Student: The target is a bacterial NUDIX domain-containing protein: MPKMNFCPQCASALVLGVAGGRERLVCSAACGYIFWNNPLPVVGAIVEYTDNSVILIQNRGWPAEWFGLVTGFLEPGEEPDAAILREIKEEIGLEAEIVERLGVYTFYQRNEIIITYHVRARGEIRMDEEELQAYKIVPIPELKPWPFGTGPAVKDWLKNWGL

The starting design is a 68-residue minibinder: HNMMYDLKNAKTLDSMRDNARIMIDILKDAGIDYDEEKANVKSREEFEELVEIFKEKLSEYMKENYLR

Computed backbone of the complex, before any changes:
Amino acid sequence: MPKMNFCPQCASALVLGVAGGRERLVCSAACGYIFWNNPLPVVGAIVEYTDNSVILIQNRGWPAEWFGLVTGFLEPGEEPDAAILREIKEEIGLEAEIVERLGVYTFYQRNEIIITYHVRARGEIRMDEEELQAYKIVPIPELKPWPFGTGPAVKDWLKNWGL
Amino acid sequence: HNMMYDLKNAKTLDSMRDNARIMIDILKDAGIDYDEEKANVKSREEFEELVEIFKEKLSEYMKENYLR
Repeated sequence: MPKMNFCPQCASALVLGVAGGRERLVCSAACGYIFWNNPLPVVGAIVEYTDNSVILIQNRGWPAEWFGLVTGFLEPGEEPDAAILREIKEEIGLEAEIVERLGVYTFYQRNEIIITYHVRARGEIRMDEEELQAYKIVPIPELKPWPFGTGPAVKDWLKNWGL
Repeated sequence: HNMMYDLKNAKTLDSMRDNARIMIDILKDAGIDYDEEKANVKSREEFEELVEIFKEKLSEYMKENYLR
């Protein structure tokens, strides 16, 4: 986990203390700040493109063989449903319709929760080359889930469709 | 939201070690055995080597198990 060394309210050192019945980093100067280390909220989507395919994307810096879901952080004041539609438009240039919210999935290693959707999108893909280095259109029968991050949502989605 | 960027963007030895542990834990979740003591990187150079190994292991995993 990333370390937090200083209180963001008063700049004093953070030290181990007890808050909320657990050991946490707290401000040493008694300003009241507690570093809760809450999981970060992420939205993600399985983007159904044609009647029988999905769009997967590859972020910059990822291995050439690794493709995954469109994902993004939830912004302050933003509803998760709106966030995922915004991310899809930003990253691949498509208008999408939410079919369902598949569930909330924990990415323990990254301290994230991923609110994952099944969406449908049509139109011409316009990839955001600042964030992405590639995309792939994958026939659903060829789609296989991966074991971490967004992969469990894909596994659940494929089971629901008898695949 | 780009895990590879975030992991590589460690500025201190402590944060590099934290991110190295994250990478090794992800490999473990994928069933890829790796020496956990390698998380104790001693320099940026060792950390960057581990980042490249992580990318190679993921690429090998994807070639064997997922769409290309």

How does it sit?

Tutor: The structures here are computed, and each outcome comes from comparing predicted interfaces, with nothing measured. Binder His1 nestles against target Val42, Gly72 and Phe73 and hydrogen-bonds to Thr71 and Glu112. Binder Asn2 hydrogen-bonds to target Trp62 and the Arg60 backbone. In helix 1, Met3 and Met4 lie against target Trp62, and Asp6 forms a salt bridge with target Arg110. Helix 2 covers target Phe107, Gln109 and Phe148, while helix 3 runs along the target loops bearing Trp66 and Pro147.

Student: What does D29S/Y66F do?

Tutor: It gives a better predicted binder, which becomes the running best. Binder residue 29 gives up a hydrogen bond to target Gln109, and residue 66 loses one to the target Pro145 backbone. Both new side chains only graze the target, so the contacts don't explain the gain.

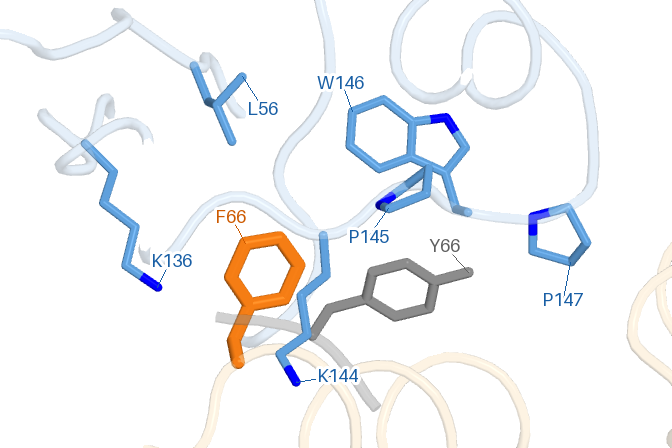
Y66F, with the old side chain gray, the new one orange, and target residues including Lys144, Pro145 and Trp146 blue. Here and below, any dashes link polar atoms that lie close in one sampled model; the description keeps to bonds found in a majority of the models.

Student: And D14E/D18I, in helix 2?

Tutor: Predicted binding is about unchanged, so the running best stays. The longer Glu14 reaches target Lys3 for a salt bridge, and Ile18 rests on target Met1 and Pro2, which aspartate only brushed. Extra contacts need not improve a design.

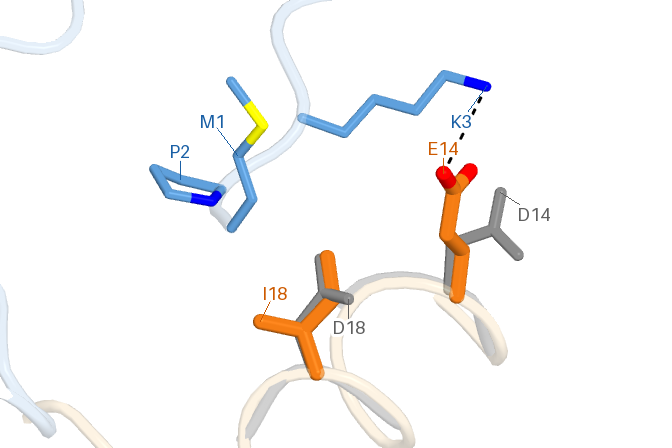
D14E/D18I beside target Met1, Pro2 and Lys3.

Student: How does L7E/M62F fare?

Tutor: This candidate is less likely to bind, by the model. It adopts a different pose, with binder residue 62 leaving target Glu65 and Trp66 for Pro147. Glu7 also loses leucine's faint contact with target Arg110. Either mutation could be responsible.

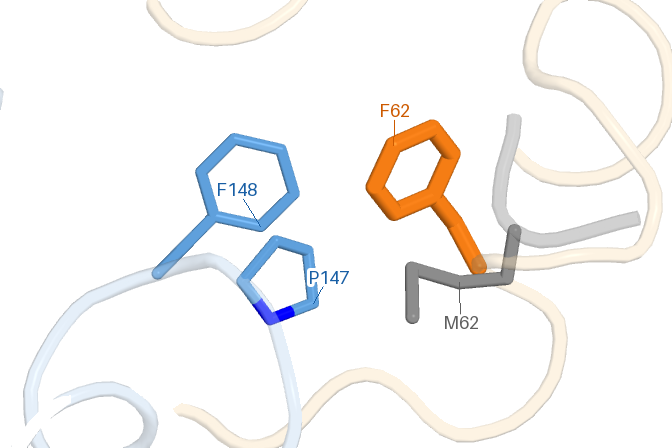
M62F near target Pro147 and Phe148, with the old binder laid onto the new pose.

Student: What about M4I/D14E/D18I?

Tutor: It is a poorer predicted binder. Binder residue 4 trades target Gly61 for Trp66 while keeping Trp62, and binder Met3 and Ile22 lose target Trp62 and Arg110, respectively. Since D14E/D18I alone was neutral, M4I appears to be the cost in this setting.

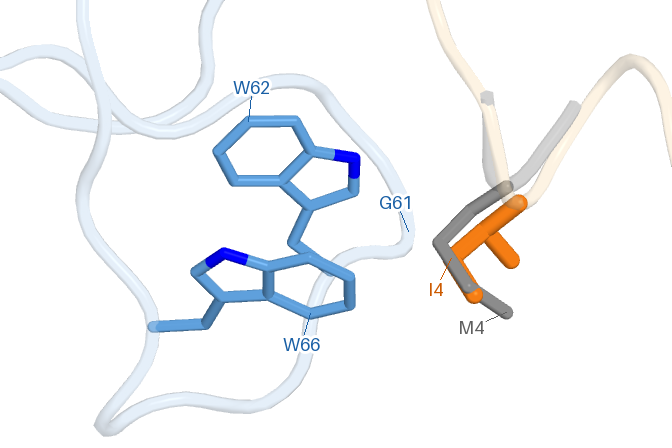
M4I beside target Gly61, Trp62 and Trp66.

Student: And D14E/L58S?

Tutor: By the model, binding is less likely. Binder Leu58 lay against target Trp66 and Phe148; serine hydrogen-bonds to the first but loses the second, and helix 1 contacts rearrange. Glu14 only skims the target. Reduced nonpolar cover over those rings is a plausible cause.

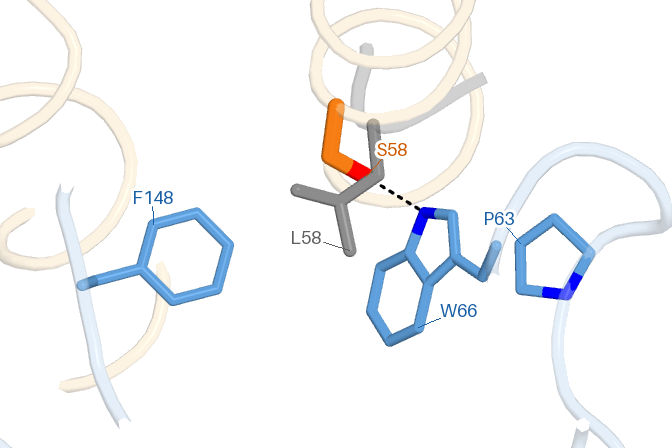
L58S with target Pro63, Trp66 and Phe148.

Student: What happens with N2V/D6Q/I26K?

Tutor: The candidate is far less likely to bind, by the model, and has no reliable placement. Valine cannot make Asn2's side-chain hydrogen bonds, glutamine lacks the charge that paired with target Arg110, and lysine brings charge to target Phe107 and Phe148. Any of these might hurt.

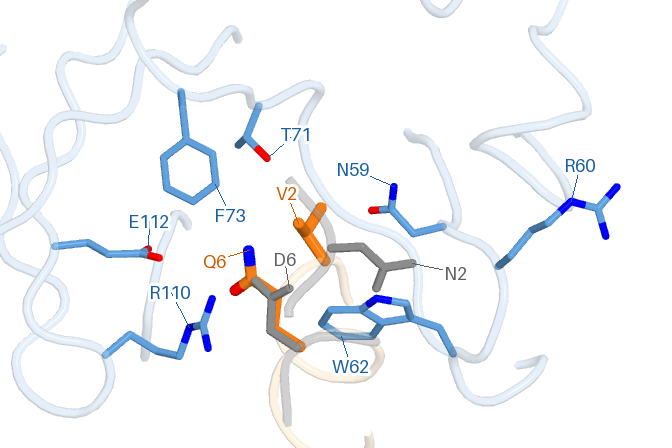
N2V/D6Q laid onto the earlier pose, near target Arg60, Trp62 and Arg110.

Student: And N2S/M62K?

Tutor: That is a far poorer predicted binder, again without a dependable pose. Serine may be too short for Asn2's hydrogen bonds, and lysine puts a charge where methionine lay on target Trp66.

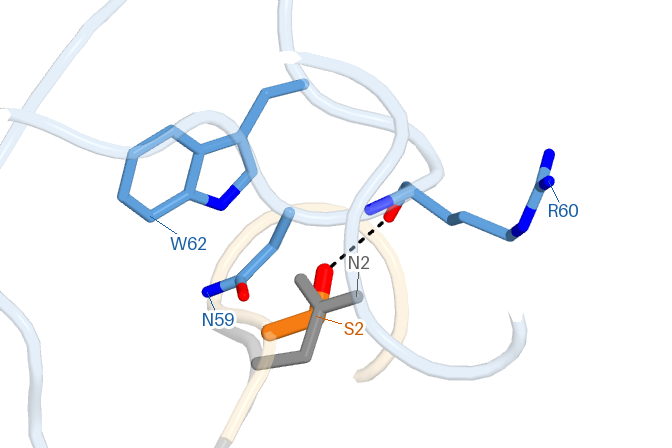
N2S with target Asn59, Arg60 and Trp62.

Student: What comes of D18I/M62W/F66V?

Tutor: It is more likely to bind, by the model, and becomes the running best. Binder Trp62 keeps methionine's contacts with target Glu65 and Trp66, adds Trp146 and Phe148, and hydrogen-bonds to the target Phe67 backbone. A broad ring with an NH donor seems well suited to this aromatic patch. Where phenylalanine hardly touched, binder Val66 meets target Trp146 and forms a backbone-to-backbone hydrogen bond with Lys144. Binder Ile18 settles on target Met1 and Pro2. The credit belongs to the three together.

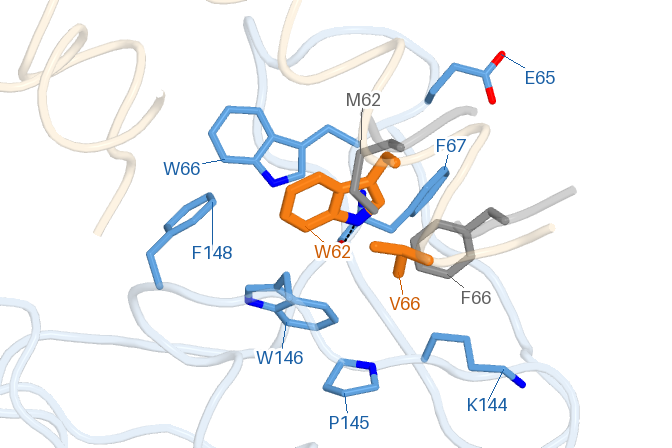
M62W/F66V among target Trp66, Phe67, Lys144, Trp146 and Phe148.

Student: What does L7A/R68L do?

Tutor: It makes a much poorer predicted binder, whose position is uncertain. Binder Leu7 and Arg68 only brushed target Arg110 and Glu142, respectively, so direct contacts don't account for the drop.

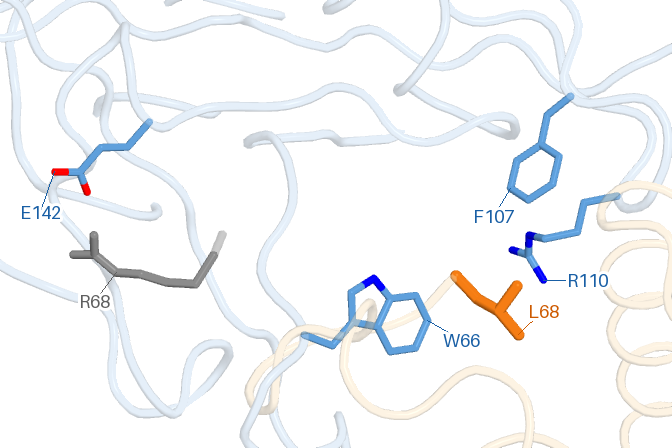
R68L laid onto the earlier pose, with target residues including Glu142.

Student: How about N2R/K55R/N65R?

Tutor: The model finds binding far less likely and settles on no trustworthy pose. Arginine may be too long for Asn2's place by target Arg60 and Trp62, and could repel that arginine. However, binder Lys55, which lay on target Pro63, and Asn65, which grazed target Lys144, change too.

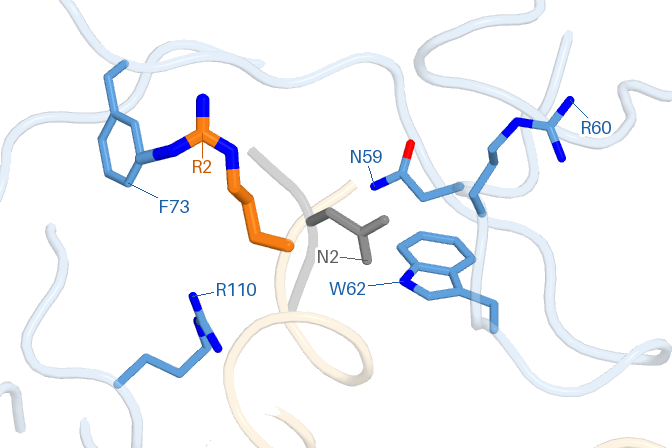
N2R near target Asn59, Arg60 and Trp62.

Student: And I18M/V66A?

Tutor: This is a poorer predicted binder. Binder Met18 keeps target Pro2 but loses Met1. Ala66 loses valine's contact with target Trp146 and the backbone bond to Lys144, and binder Trp62's hydrogen bond disappears too. Valine's bulk may help hold this end of helix 3 in place.

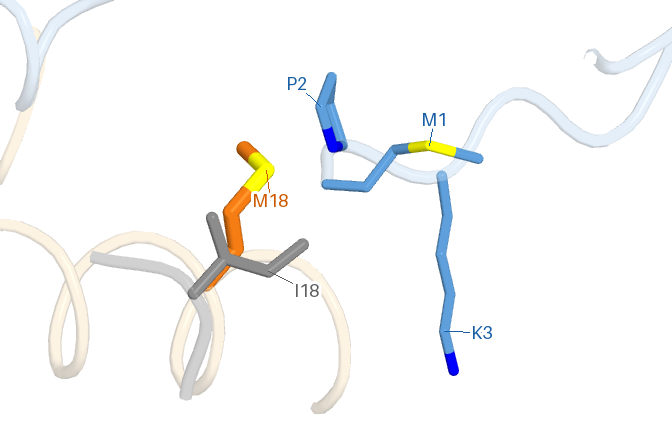
I18M beside target Met1, Pro2 and Lys3.

Student: What about M3F/I22L/S29E?

Tutor: Binding becomes far less likely, by the model. Yet Phe3 keeps methionine's target partners Trp66, Phe107 and Arg110, Leu22 adds target Arg110, and Glu29 hydrogen-bonds to target Gln109. Binder Met4 slips off target Gly61, but the contacts hardly explain so large a fall.

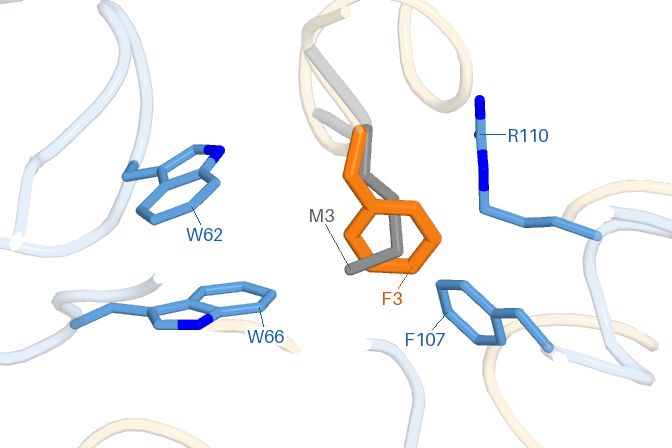
M3F among target Trp62, Trp66, Phe107 and Arg110.

Student: How does M4F/D6Y/W62Y compare?

Tutor: It is a far poorer predicted binder, with no convincing pose. Tyr6 cannot form the salt bridge to target Arg110, Tyr62 may not reproduce tryptophan's reach and hydrogen bond, and rigid Phe4 could crowd the target tryptophans that methionine touched.

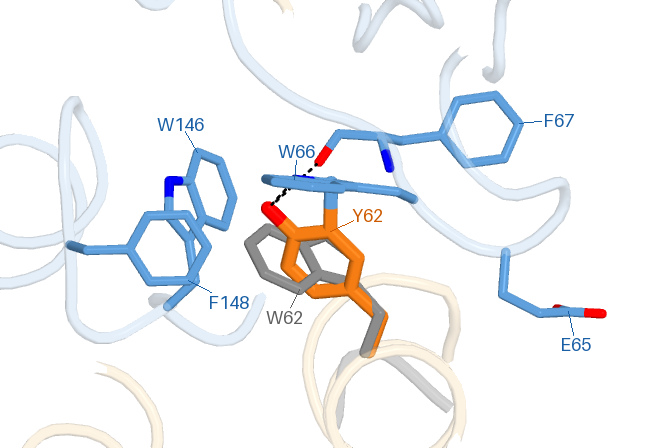
W62Y with target Trp66, Phe67, Trp146 and Phe148.

Student: And D6Y/I26F/L67A?

Tutor: By the model, it is much less likely to bind, and its placement is unresolved. Besides removing Asp6's charge, it enlarges binder Ile26 against target Phe107 and Phe148 and trims binder Leu67, which rested on target Phe67, Lys136 and Val138. These effects can't be separated.

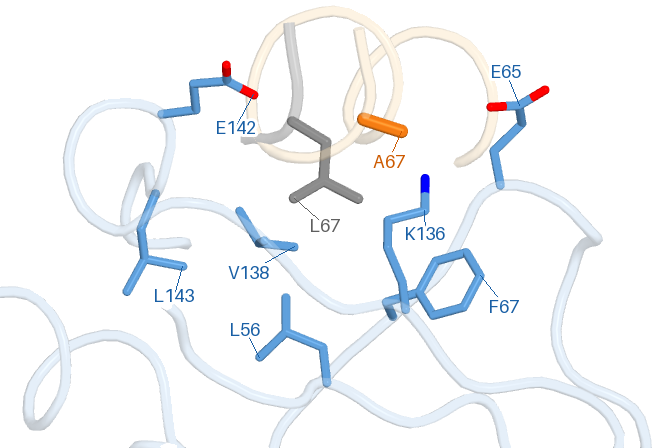
L67A near target Phe67, Lys136 and Val138.

Student: What does I22H/W62Y give?

Tutor: A far poorer predicted binder, which cannot be placed with confidence. Polar histidine replaces the isoleucine lying on target Gln109. Both candidates with Tyr62 fare badly, which suggests tryptophan matters, though neither isolates it.

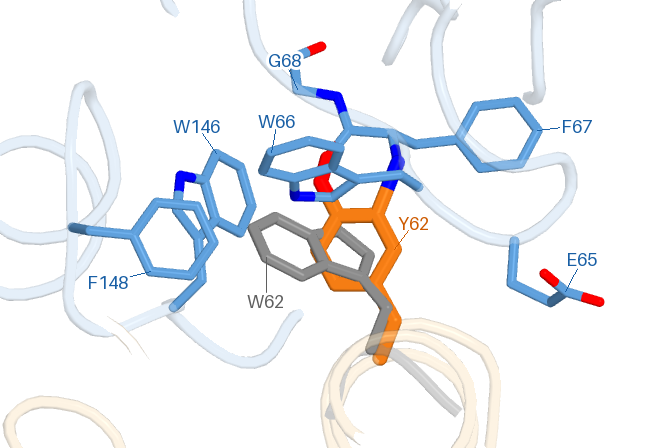
W62Y beside target Glu65, Trp66, Phe67 and Gly68.

Student: And L7V/V66A?

Tutor: This one is far less likely to bind, by the model. Neither smaller side chain holds a steady contact, so residue 66's links to target Lys144 and Trp146 vanish. Binder Met4, Ile18 and Leu67 also lose contacts, suggesting that the loosening spreads.

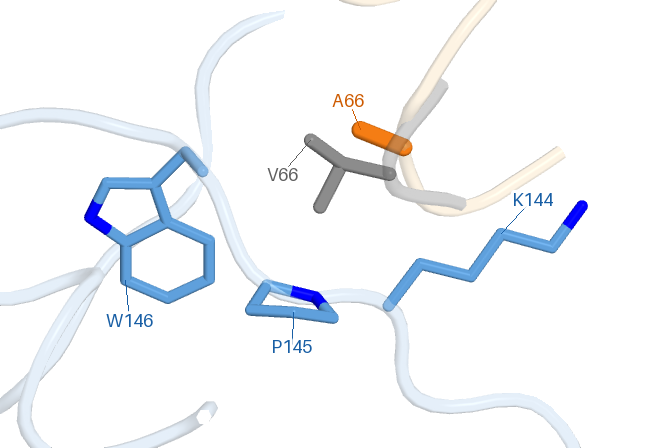
V66A with target Lys144, Pro145 and Trp146.

Student: What happens with M3F/Y61E?

Tutor: It yields a much poorer predicted binder. The pose shifts: Phe3 keeps only target Arg110, Glu61 loses tyrosine's contact with target Pro147, and binder His1 parts from target Thr71 and Gly72. A carboxylate is probably a weak substitute for a ring lying against proline, although M3F may share the blame.

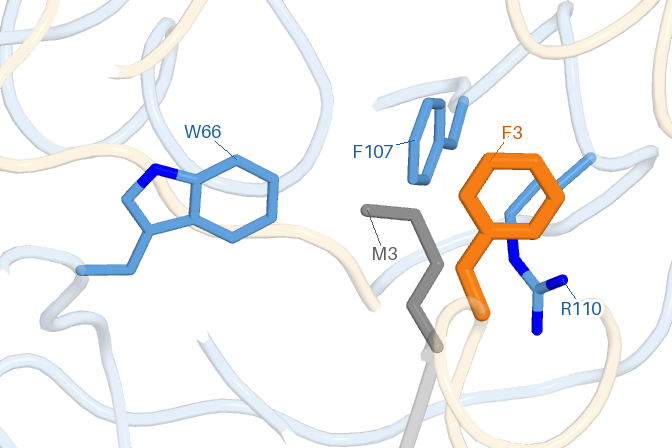
M3F near target Trp66, Phe107 and Arg110.

Student: How about M4I/R68Q?

Tutor: The result is a better predicted binder and the new running best. Ile4 keeps target Trp62 and Trp66 but releases Gly61, whose backbone now hydrogen-bonds to binder Lys55. Binder Ser59 gains target Pro63, while Gln68, like arginine, only skims target Glu142. M4I appeared harmful earlier, so either its effect depends on the surrounding residues or R68Q supplies the gain.

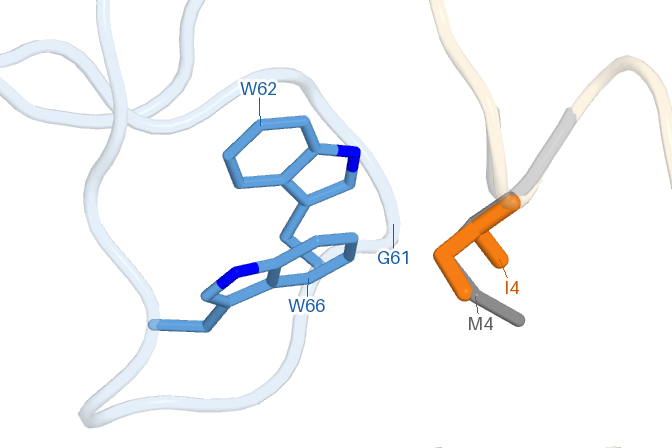
M4I with target Gly61, Trp62 and Trp66.

Student: And I4L/D25S/V66F?

Tutor: It is less likely to bind, by the model. Leu4 keeps both target tryptophans, and binder Ser25 and Ser29 gain hydrogen bonds to target Gln109. Phe66 still touches target Trp146 but loses the backbone bond to Lys144, and binder Lys55 loses its bond to target Gly61. The losses seem to outweigh the additions.

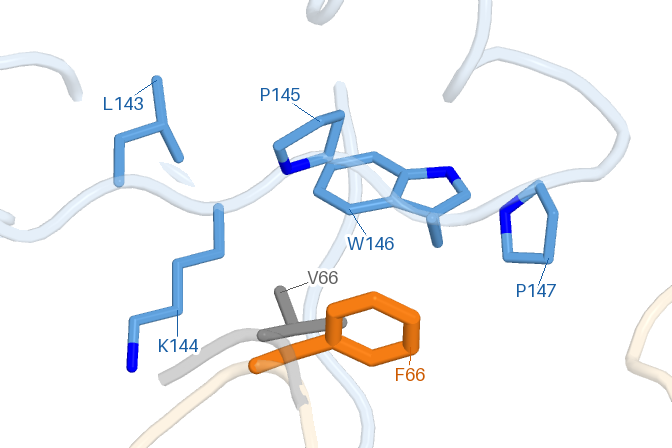
V66F beside target Lys144, Pro145 and Trp146.

Student: Which design is best overall?

Tutor: The one carrying M4I/D18I/D29S/M62W/Y66V/R68Q relative to the start. It is a far better predicted binder than the starting design, with a confidently modelled interface: HNMIYDLKNAKTLDSMRINARIMIDILKSAGIDYDEEKANVKSREEFEELVEIFKEKLSEYWKENVLQ

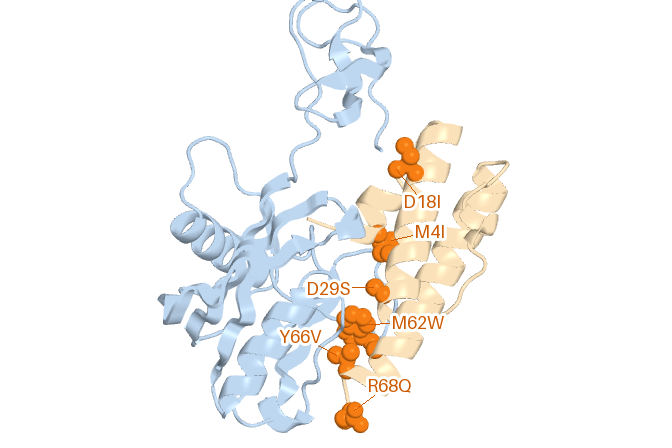
The whole final complex, with the target pale blue, the binder pale orange and side chains that differ from the start as orange spheres.

Student: So what does this target want from a binder?

Tutor: The predictions favor a polar tip on the binder: His1 hydrogen-bonding to target Thr71 and Glu112, Asn2 to target Arg60 and Trp62, and acidic Asp6 facing target Arg110. Around the target's Trp62, Trp66, Phe107 and Phe148, they favor nonpolar, non-aromatic side chains at binder positions 3, 4, 26 and 58. Toward the binder's other end, they favor Tyr61 on target Pro147, tryptophan at 62 spanning the aromatic patch, compact Val66 with its backbone paired to target Lys144, and Leu67 on target Phe67.

Because mutations came in groups, the cautions are inferences. The predictions argue against replacing binder Asn2, Asp6 or Trp62, putting phenylalanine at 3, placing charge at 26 or 61, or shrinking Leu7, Leu58, Val66 or Leu67. Extra polar contacts to target Lys3 or Gln109 are no assurance of better predicted binding.